Student: One asparagine on a loop of BolA, the Cellvibrionales cell division protein, sits right against this antibody's light chain. What holds it there?

Tutor: Backbone hydrogen bonds from CDR-L3, while the heavy chain covers the neighbouring helices. The structures and every shift in binding here are computed, with no measurement to confirm them.

Student: The target is MESSVRLEINKLLEKQFPNCKIKVEGDNGHYGIDITGEIFSGLNSVKRQQSVYQVINDYIKNGTIHAVIIKACTPDEI

The starting Fv is VH: QVQLQESGPGLVQPSQSLSITCTVSGFSLSFSEVHWVRQSPGKGLEWLGVILGDGIEEYNAAFISRLSISKDNSKSQVFFKMNSLQTNDTAIYFCVRDSQPYPGDDYWGQGTLVTVSA VL: DVLMTQTPLSLPVSLGDQASISCRSSQTLLFINGNTYLEWYLQKPGQSPKLLIYKASNRVSGVPDRFSGSGSGTDFTLKISRVEAADLGVYYCFQDGYDNFTFGGGTKLEIK

The predicted pose of the binder on its target:
């Protein structure tokens, strides 16, 4: 169940961010999302976080995700 | 049903600290960001900073040395503290839930007037 | 900071007129993700600002279709096709794509 959720999150993110490097970690409703791509160039952290929330919103609403930490960077920022 | 309400001191003396509490209802602070904005006759609307759902804070560079934002998700409260106030800090202070994502619904508190006077 | 310049400062109109308000940003508000992070707010007397338009051209739910936003680079326009009394107040443009979000100086829409 938990590995299925992590895999589902990863697949949703890959679909919305096809040119990004994506890593999803965590279980038991507590997840970390690390995403790197040029799509974030110039964009502030609020908009970066919002773009990820939009992808996983259904899991937040149904209670599957209890907490998430999002790291969204450009390649130059890592 | 989304509501935000600021509670502040009204009057502050120069060089003292300002503390404002934003009490929210109708949404979760765990997944929503709350911004602080002020409005004054001399400077208009100024964005001051934000606290994100996961607790990360971002500040306007002009205020970062004297401003801190924190929250208590279980109490549905966001806390604003600004040090070393001067008379040009007199303004109406707002807490704001960002209207993003789609469709955009922004929600502003009614604002609290803070007057900095000797 | 991104400088947001609004013109005019004051726009006197008669009810039923078309109104047009300009906002210019010192940097492009079009980002690589395809979004233009420009918003329009209306602040009526004694009230908090209220969002009308987001991402340059999208009306918030409940905002009448007589309001329209346009622009995608550094030049933006808010048009009101038939001004009503409820439309009077101060209009602000706002950018939230870059760090240090910034507002324009405001345009007061008022009766002649």
């Amino acid at each position: 169940m938990e590995s299925s959720v992590r895999l589902e999150i990863n697949k949703l993110l890959e679909k919305q961010f096809p040119n990004c490097k994506i890593k999803v970690e965590g279980d038991n409703g507590h997840y970390g999302i690390d995403i790197t791509g040029e799509i974030f160039s110039g964009l502030n952290s609020v908009k970066r976080q919002q773009s990820v929330y939009q992808v996983i919103n259904d899991y937040i609403k149904n209670g599957t995700i209890h907490a998430v930490i999002i790291k969204a960077c450009t390649p130059d920022e890592i | 049903q989304v509501q935000l309400q600021e509670s502040g001191p009204g009057l502050v003396q120069p060089s003292q600290s300002l503390s404002i509490t934003c009490t929210v209802s109708g949404f979760s602070l765990s997944f929503s960001e709350v911004h602080w904005v002020r409005q004054s006759p001399g400077k208009g609307l100024e964005w001051l900073g934000v606290i994100l759902g996961d607790g990360i804070e971002e500040y306007n560079a002009a205020f970062i040395s004297r401003l801190s934002i924190s929250k208590d998700n279980s109490k549905s409260q966001v806390f604003f503290k600004m040090n070393s106030l001067q008379t040009n800090d007199t303004a109406i202070y707002f807490c704001v839930r960002d209207s993003q994502p789609y469709p955009g619904d922004d929600y502003w508190g009614q604002g609290t007037l803070v007057t900095v006077s000797a | 900071d991104v400088l947001m310049t609004q013109t005019p400062l004051s726009l006197p109109v008669s009810l039923g007129d078309q109104a047009s308000i300009s906002c210019r940003s010192s940097q492009t508000l079009l980002f690589i993700n395809g979004n233009t992070y420009l918003e329009w707010y209306l602040q009526k007397p004694g009230q908090s600002p209220k969002l009308l338009i987001y991402k340059a051209s999208n009306r918030v739910s409940g905002v009448p279709d007589r309001f329209s936003g346009s622009g995608s680079g550094t030049d933006f326009t808010l048009k009101i096709s038939r001004v009503e009394a409820a439309d009077l107040g101060v209009y602000y443009c706002f950018q939230d794509g870059y760090d240090n979000f910034t507002f324009g100086g405001g345009t007061k829409l008022e009766i002649k």

Numbering runs sequentially along each chain. I'll label antibody residues heavy or light, leaving target residues bare, like that asparagine, N44.

Heavy E58 hydrogen-bonds to S45, and heavy D98 to Q50. Would heavy E58L with heavy D98S hurt the grip?

Tutor: No, predicted binding holds steady, so the start remains the running best. Both bonds go and packing around V46 thins, suggesting that neither bond is essential.

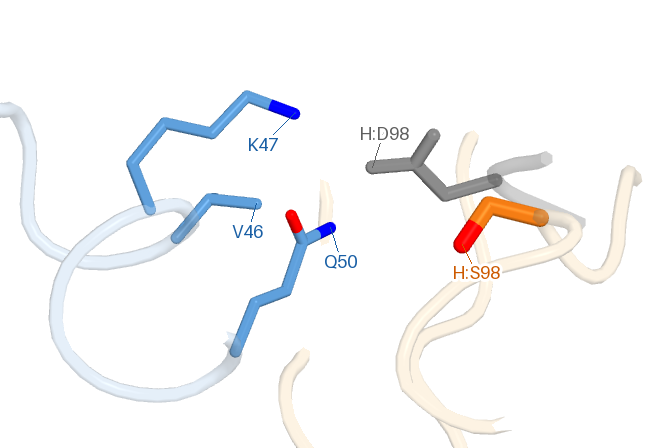
Heavy D98S beside V46, K47 and Q50, with the old side chain gray, the new one orange and target residues blue. Throughout, dashed lines are the polar contacts of just the one model drawn; the text counts only contacts that most of the models share.

Student: Light F31 rests on G42 and L43, and light Y37 on L43 and K47. Do light F31Y and light Y37D improve or worsen binding?

Tutor: They worsen the prediction greatly, leaving no reliable pose. Aspartate may cover L43 poorly, though the added hydroxyl could also interfere.

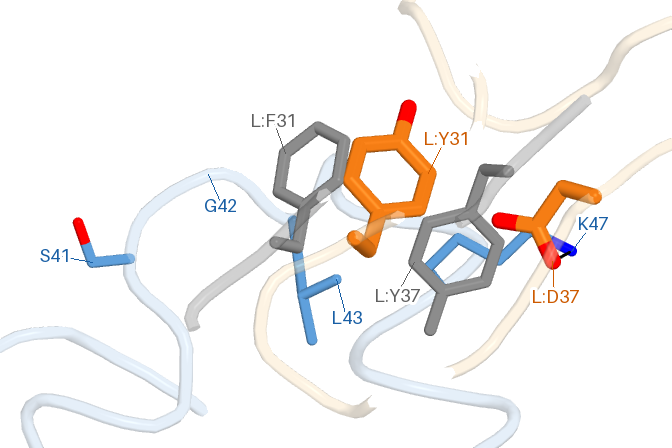
Light Y37D and light F31Y near S41, G42, L43 and K47.

Student: Heavy P101 lies against Q54, and light G97's backbone bonds to N44. Is binding impaired by heavy P101S with light G97E?

Tutor: Yes, severely in the model, which cannot place the antibody with confidence. Proline restricts a backbone and glycine permits unusual turns, so either swap might reshape its loop.

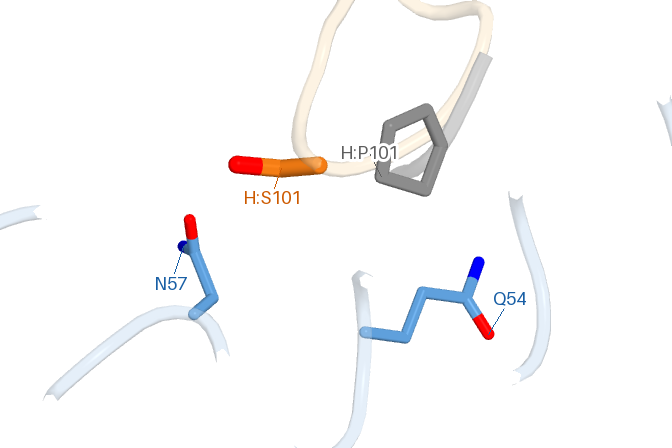
Heavy P101S near Q54 and N57, overlaid on the earlier pose.

Student: Heavy G53 grazes Q49, and light N33 meets I39. Which way do heavy G53D and light N33R shift affinity?

Tutor: Steeply downward, by prediction, with no trustworthy pose. Both add bulk and charge, possibly where there is little room.

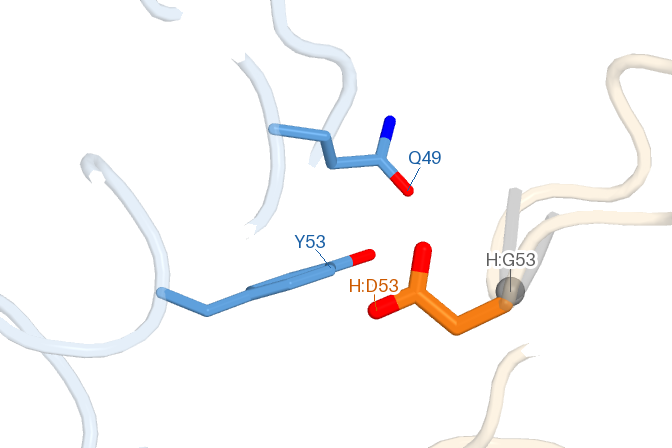
Heavy G53D near Q49 and Y53, overlaid on the earlier pose.

Student: Heavy F31 nestles among Y53, I60, H66, A67 and V68. Would heavy F31M, with light N33T at the I39 contact, bind better or worse than the running best?

Tutor: Worse, as computed. Methionine keeps most neighbours and adds I65 but loses Y53. Threonine trades I39 for L43, and some packing on V46 and G42 goes. The hollow may prefer a flat ring, though the threonine could share the blame.

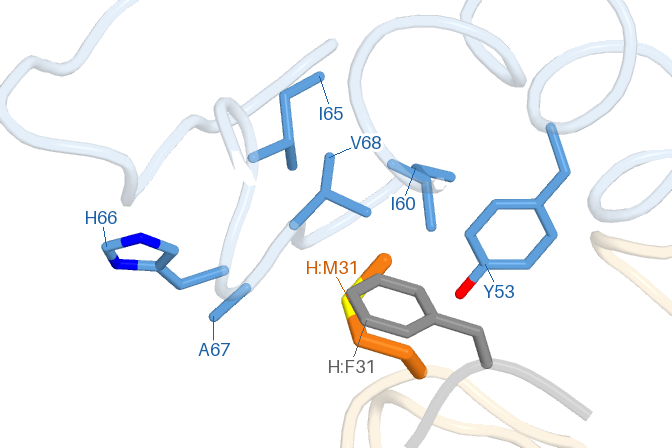
Heavy F31M among Y53, I60, I65, H66, A67 and V68.

Student: Heavy D54 hydrogen-bonds to Q49. Does heavy D54H compromise binding when paired with light F31I at the G42 and L43 contact?

Tutor: No, the prediction about matches the running best, which stays. Histidine keeps the bond and leans on Q49, while isoleucine only brushes the loop. A few other contacts fade, including heavy F31 on Y53. Apparently Q49 needs no charged partner, and light position 31 can do without a ring.

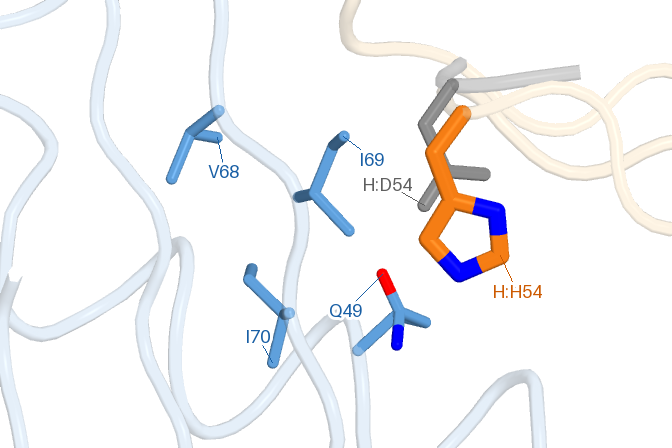
Heavy D54H beside Q49, V68, I69 and I70.

Student: Light Y98 skims G42 and N44, and light F101 presses on N44 and V46. Would light Y98T with light F101K hurt?

Tutor: No, binding should hold, and the running best is unchanged. Lysine makes only faint contact, but threonine's backbone bonds to N44, perhaps compensating.

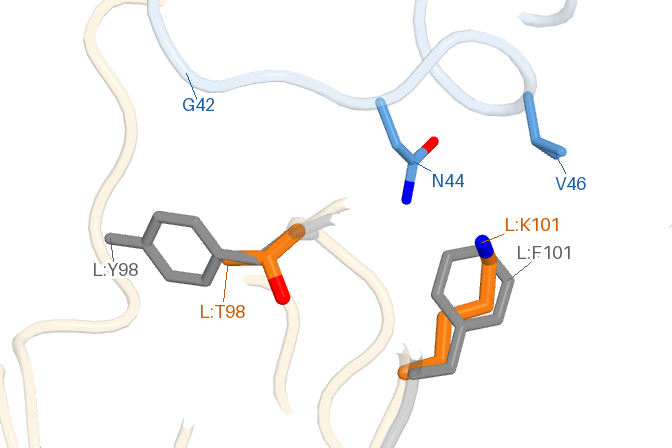
Light F101K and light Y98T near G42, N44 and V46.

Student: Heavy S30 grazes Y53. Light D96 forms a salt bridge with K47 and a backbone bond to N44. Do heavy S30T and light D96A improve or worsen things?

Tutor: They improve predicted binding, and both carry forward. Threonine brushes Y53, H66 and A67. Alanine gives up the bridge but keeps the backbone bond, and light Y98 adds another to N44. The loop may seat better, while heavy D98 now pairs with K47.

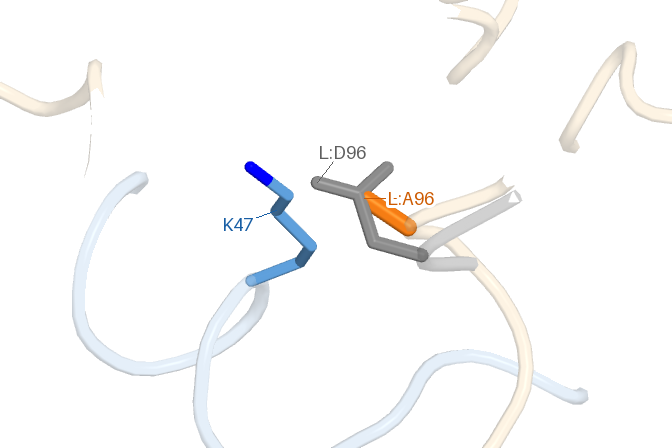
Light D96A beside K47.

Student: So heavy D98 holds both K47 and Q50, while heavy V50 touches V46. Is binding impaired by heavy V50M with heavy D98N?

Tutor: Yes, the prediction falls sharply and offers no dependable pose. Methionine may crowd V46, or K47 may miss its acid. Serine was tolerated at heavy position 98, but light D96 was still present then.

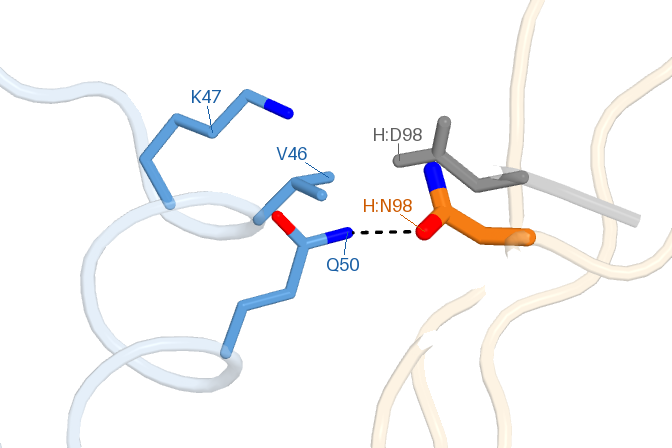
Heavy D98N near V46, K47 and Q50.

Student: Heavy I56 just reaches Q49 and I70, and heavy Y102 has no steady contact. Predict the direction for heavy I56L with heavy Y102E.

Tutor: Upward; affinity likely rises, making this the running best. Leucine skims S45 and Q49, glutamate finds no steady partner here, and heavy D54 gains packing on I69. Such small changes don't clearly explain the gain.

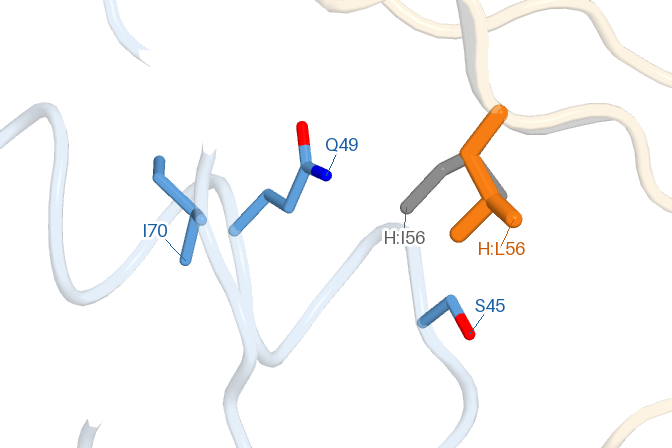
Heavy I56L near S45, Q49 and I70.

Student: Heavy E33 touches V46 and hydrogen-bonds to Q50, while heavy Q100 brushes Q50 and Y53. Would heavy E33A with heavy Q100L bind better or worse?

Tutor: Better in the model, so both are kept. Alanine loses its contacts, but leucine packs against Q50 and Y53. Heavy F31 and heavy P101 also settle on Y53, and heavy S99's backbone bonds to Q50, though contacts with I65, V68 and S45 slip. Covering the tyrosine with nonpolar groups plausibly helps, as may removing an acid from beside V46.

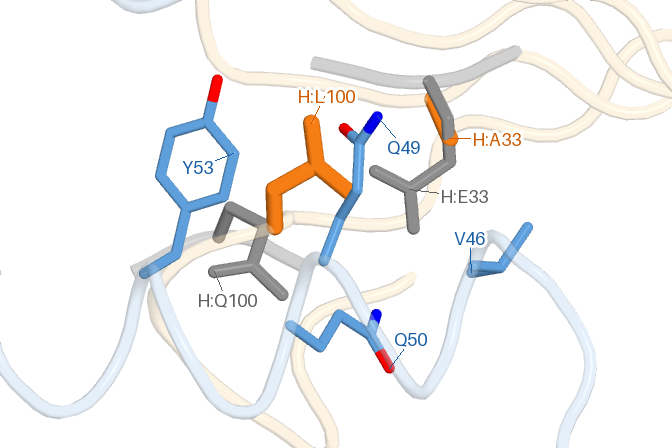
Heavy Q100L and heavy E33A near V46, Q49, Q50 and Y53, with the old binder overlaid on the new pose.

Student: Light F31 still covers G42 and L43, and light Y37 covers L43 and K47. Do light F31V and light Y37K compromise binding?

Tutor: Yes, heavily by prediction, and no convincing pose emerges. Since isoleucine was tolerated at light position 31, I suspect the lysine more: it removes a ring and puts positive charge near K47.

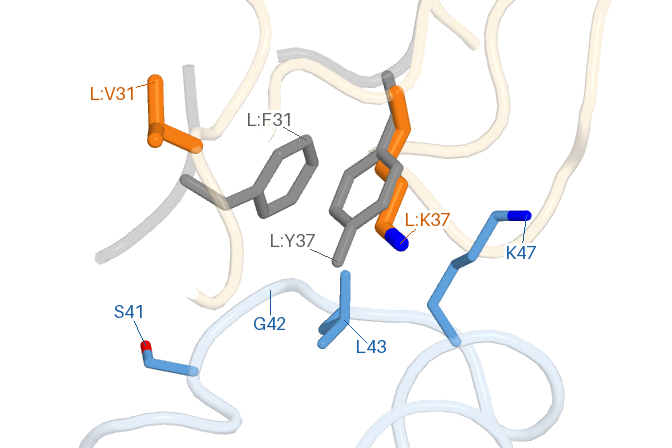
Light Y37K and light F31V near S41, G42, L43 and K47, overlaid on the earlier pose.

Student: Heavy T30 now rests on A67, and light D99 skims L43 and N44. Would heavy T30S with light D99Q hurt?

Tutor: No, modelled binding holds, and the running best stands. Serine only brushes Y53, and glutamine N44. This hints that light D96A drove the earlier gain, although no variant isolates it.

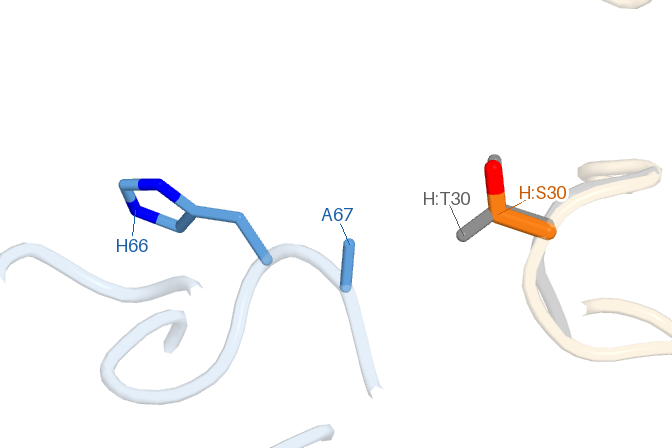
Heavy T30S near H66 and A67.

Student: Heavy P103 lies on Q54, and light Y37 on L43 and K47. Do heavy P103K and light Y37N improve or worsen binding?

Tutor: They worsen it greatly, as modelled. Lysine finds no steady contact, and asparagine hardly reaches L43 or K47. Heavy P101 leaves Y53 and light Y98 loses its N44 bond, despite some regained packing elsewhere. Every variant replacing light Y37 fares badly, suggesting its ring matters, though each carries a second swap.

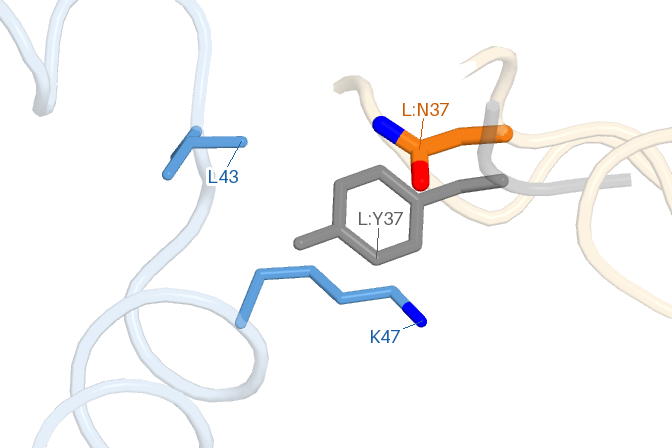
Light Y37N beside L43 and K47.

Student: Light I32 touches I39, and light V60 has no steady contact. Is binding impaired by light I32A with light V60A?

Tutor: No, it's predicted to be preserved, so the running best stays. Alanine at light position 32 still reaches I39, so the larger side chain seems dispensable.

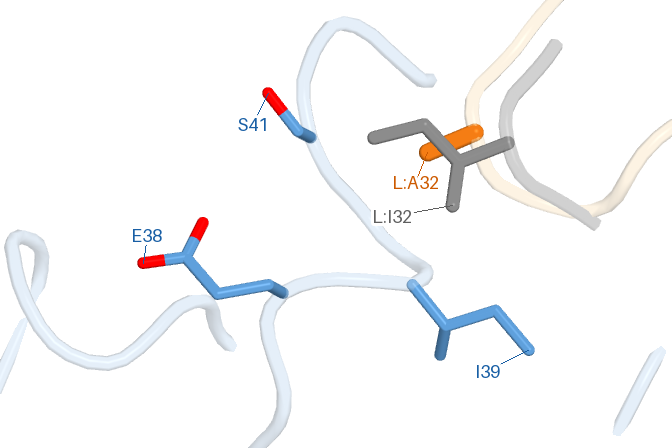
Light I32A near E38, I39 and S41.

Student: Which design comes out best overall?

Tutor: The one with heavy S30T, E33A, I56L, Q100L and Y102E, plus light D96A. It is predicted to bind far better than the start, and its confidently modelled interface also shows heavy E102 in a salt bridge with K61.

Its sequence is VH: QVQLQESGPGLVQPSQSLSITCTVSGFSLTFSAVHWVRQSPGKGLEWLGVILGDGLEEYNAAFISRLSISKDNSKSQVFFKMNSLQTNDTAIYFCVRDSLPEPGDDYWGQGTLVTVSA VL: DVLMTQTPLSLPVSLGDQASISCRSSQTLLFINGNTYLEWYLQKPGQSPKLLIYKASNRVSGVPDRFSGSGSGTDFTLKISRVEAADLGVYYCFQAGYDNFTFGGGTKLEIK

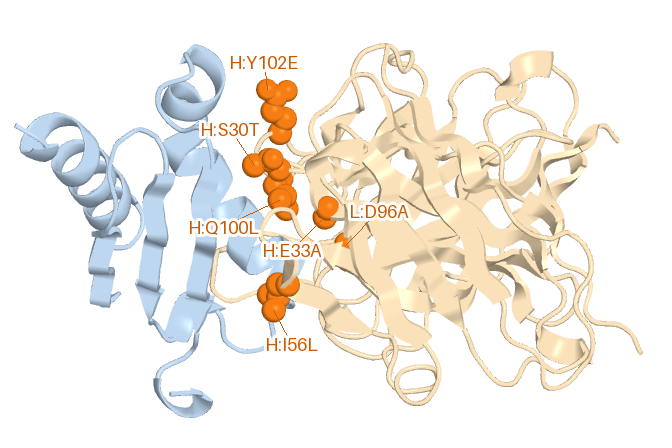
The final complex, with the target pale blue, the binder pale orange and side chains that differ from the start as orange spheres.

Student: So what does this target want?

Tutor: The predictions favor nonpolar cover around Y53: a ring at heavy 31 that also reaches I60, H66 and A67, leucine at heavy 100, and prolines at heavy 101 and 103 along the helix. On the other side, they favor tyrosine at light 37 over L43 and K47, and a hydrophobic residue at light 31. N44 is held mainly through backbone bonds, with alanine at light 96 and glycine at light 97. Compact heavy V50 suits V46, Q49 takes a hydrogen-bonding partner at heavy 54, and K47 may want one nearby acid.

They argue against charged or small polar replacements for light Y37, bulk at heavy G53 or light G97, and losing those prolines. Because the swaps come in pairs, each single-position preference remains an inference.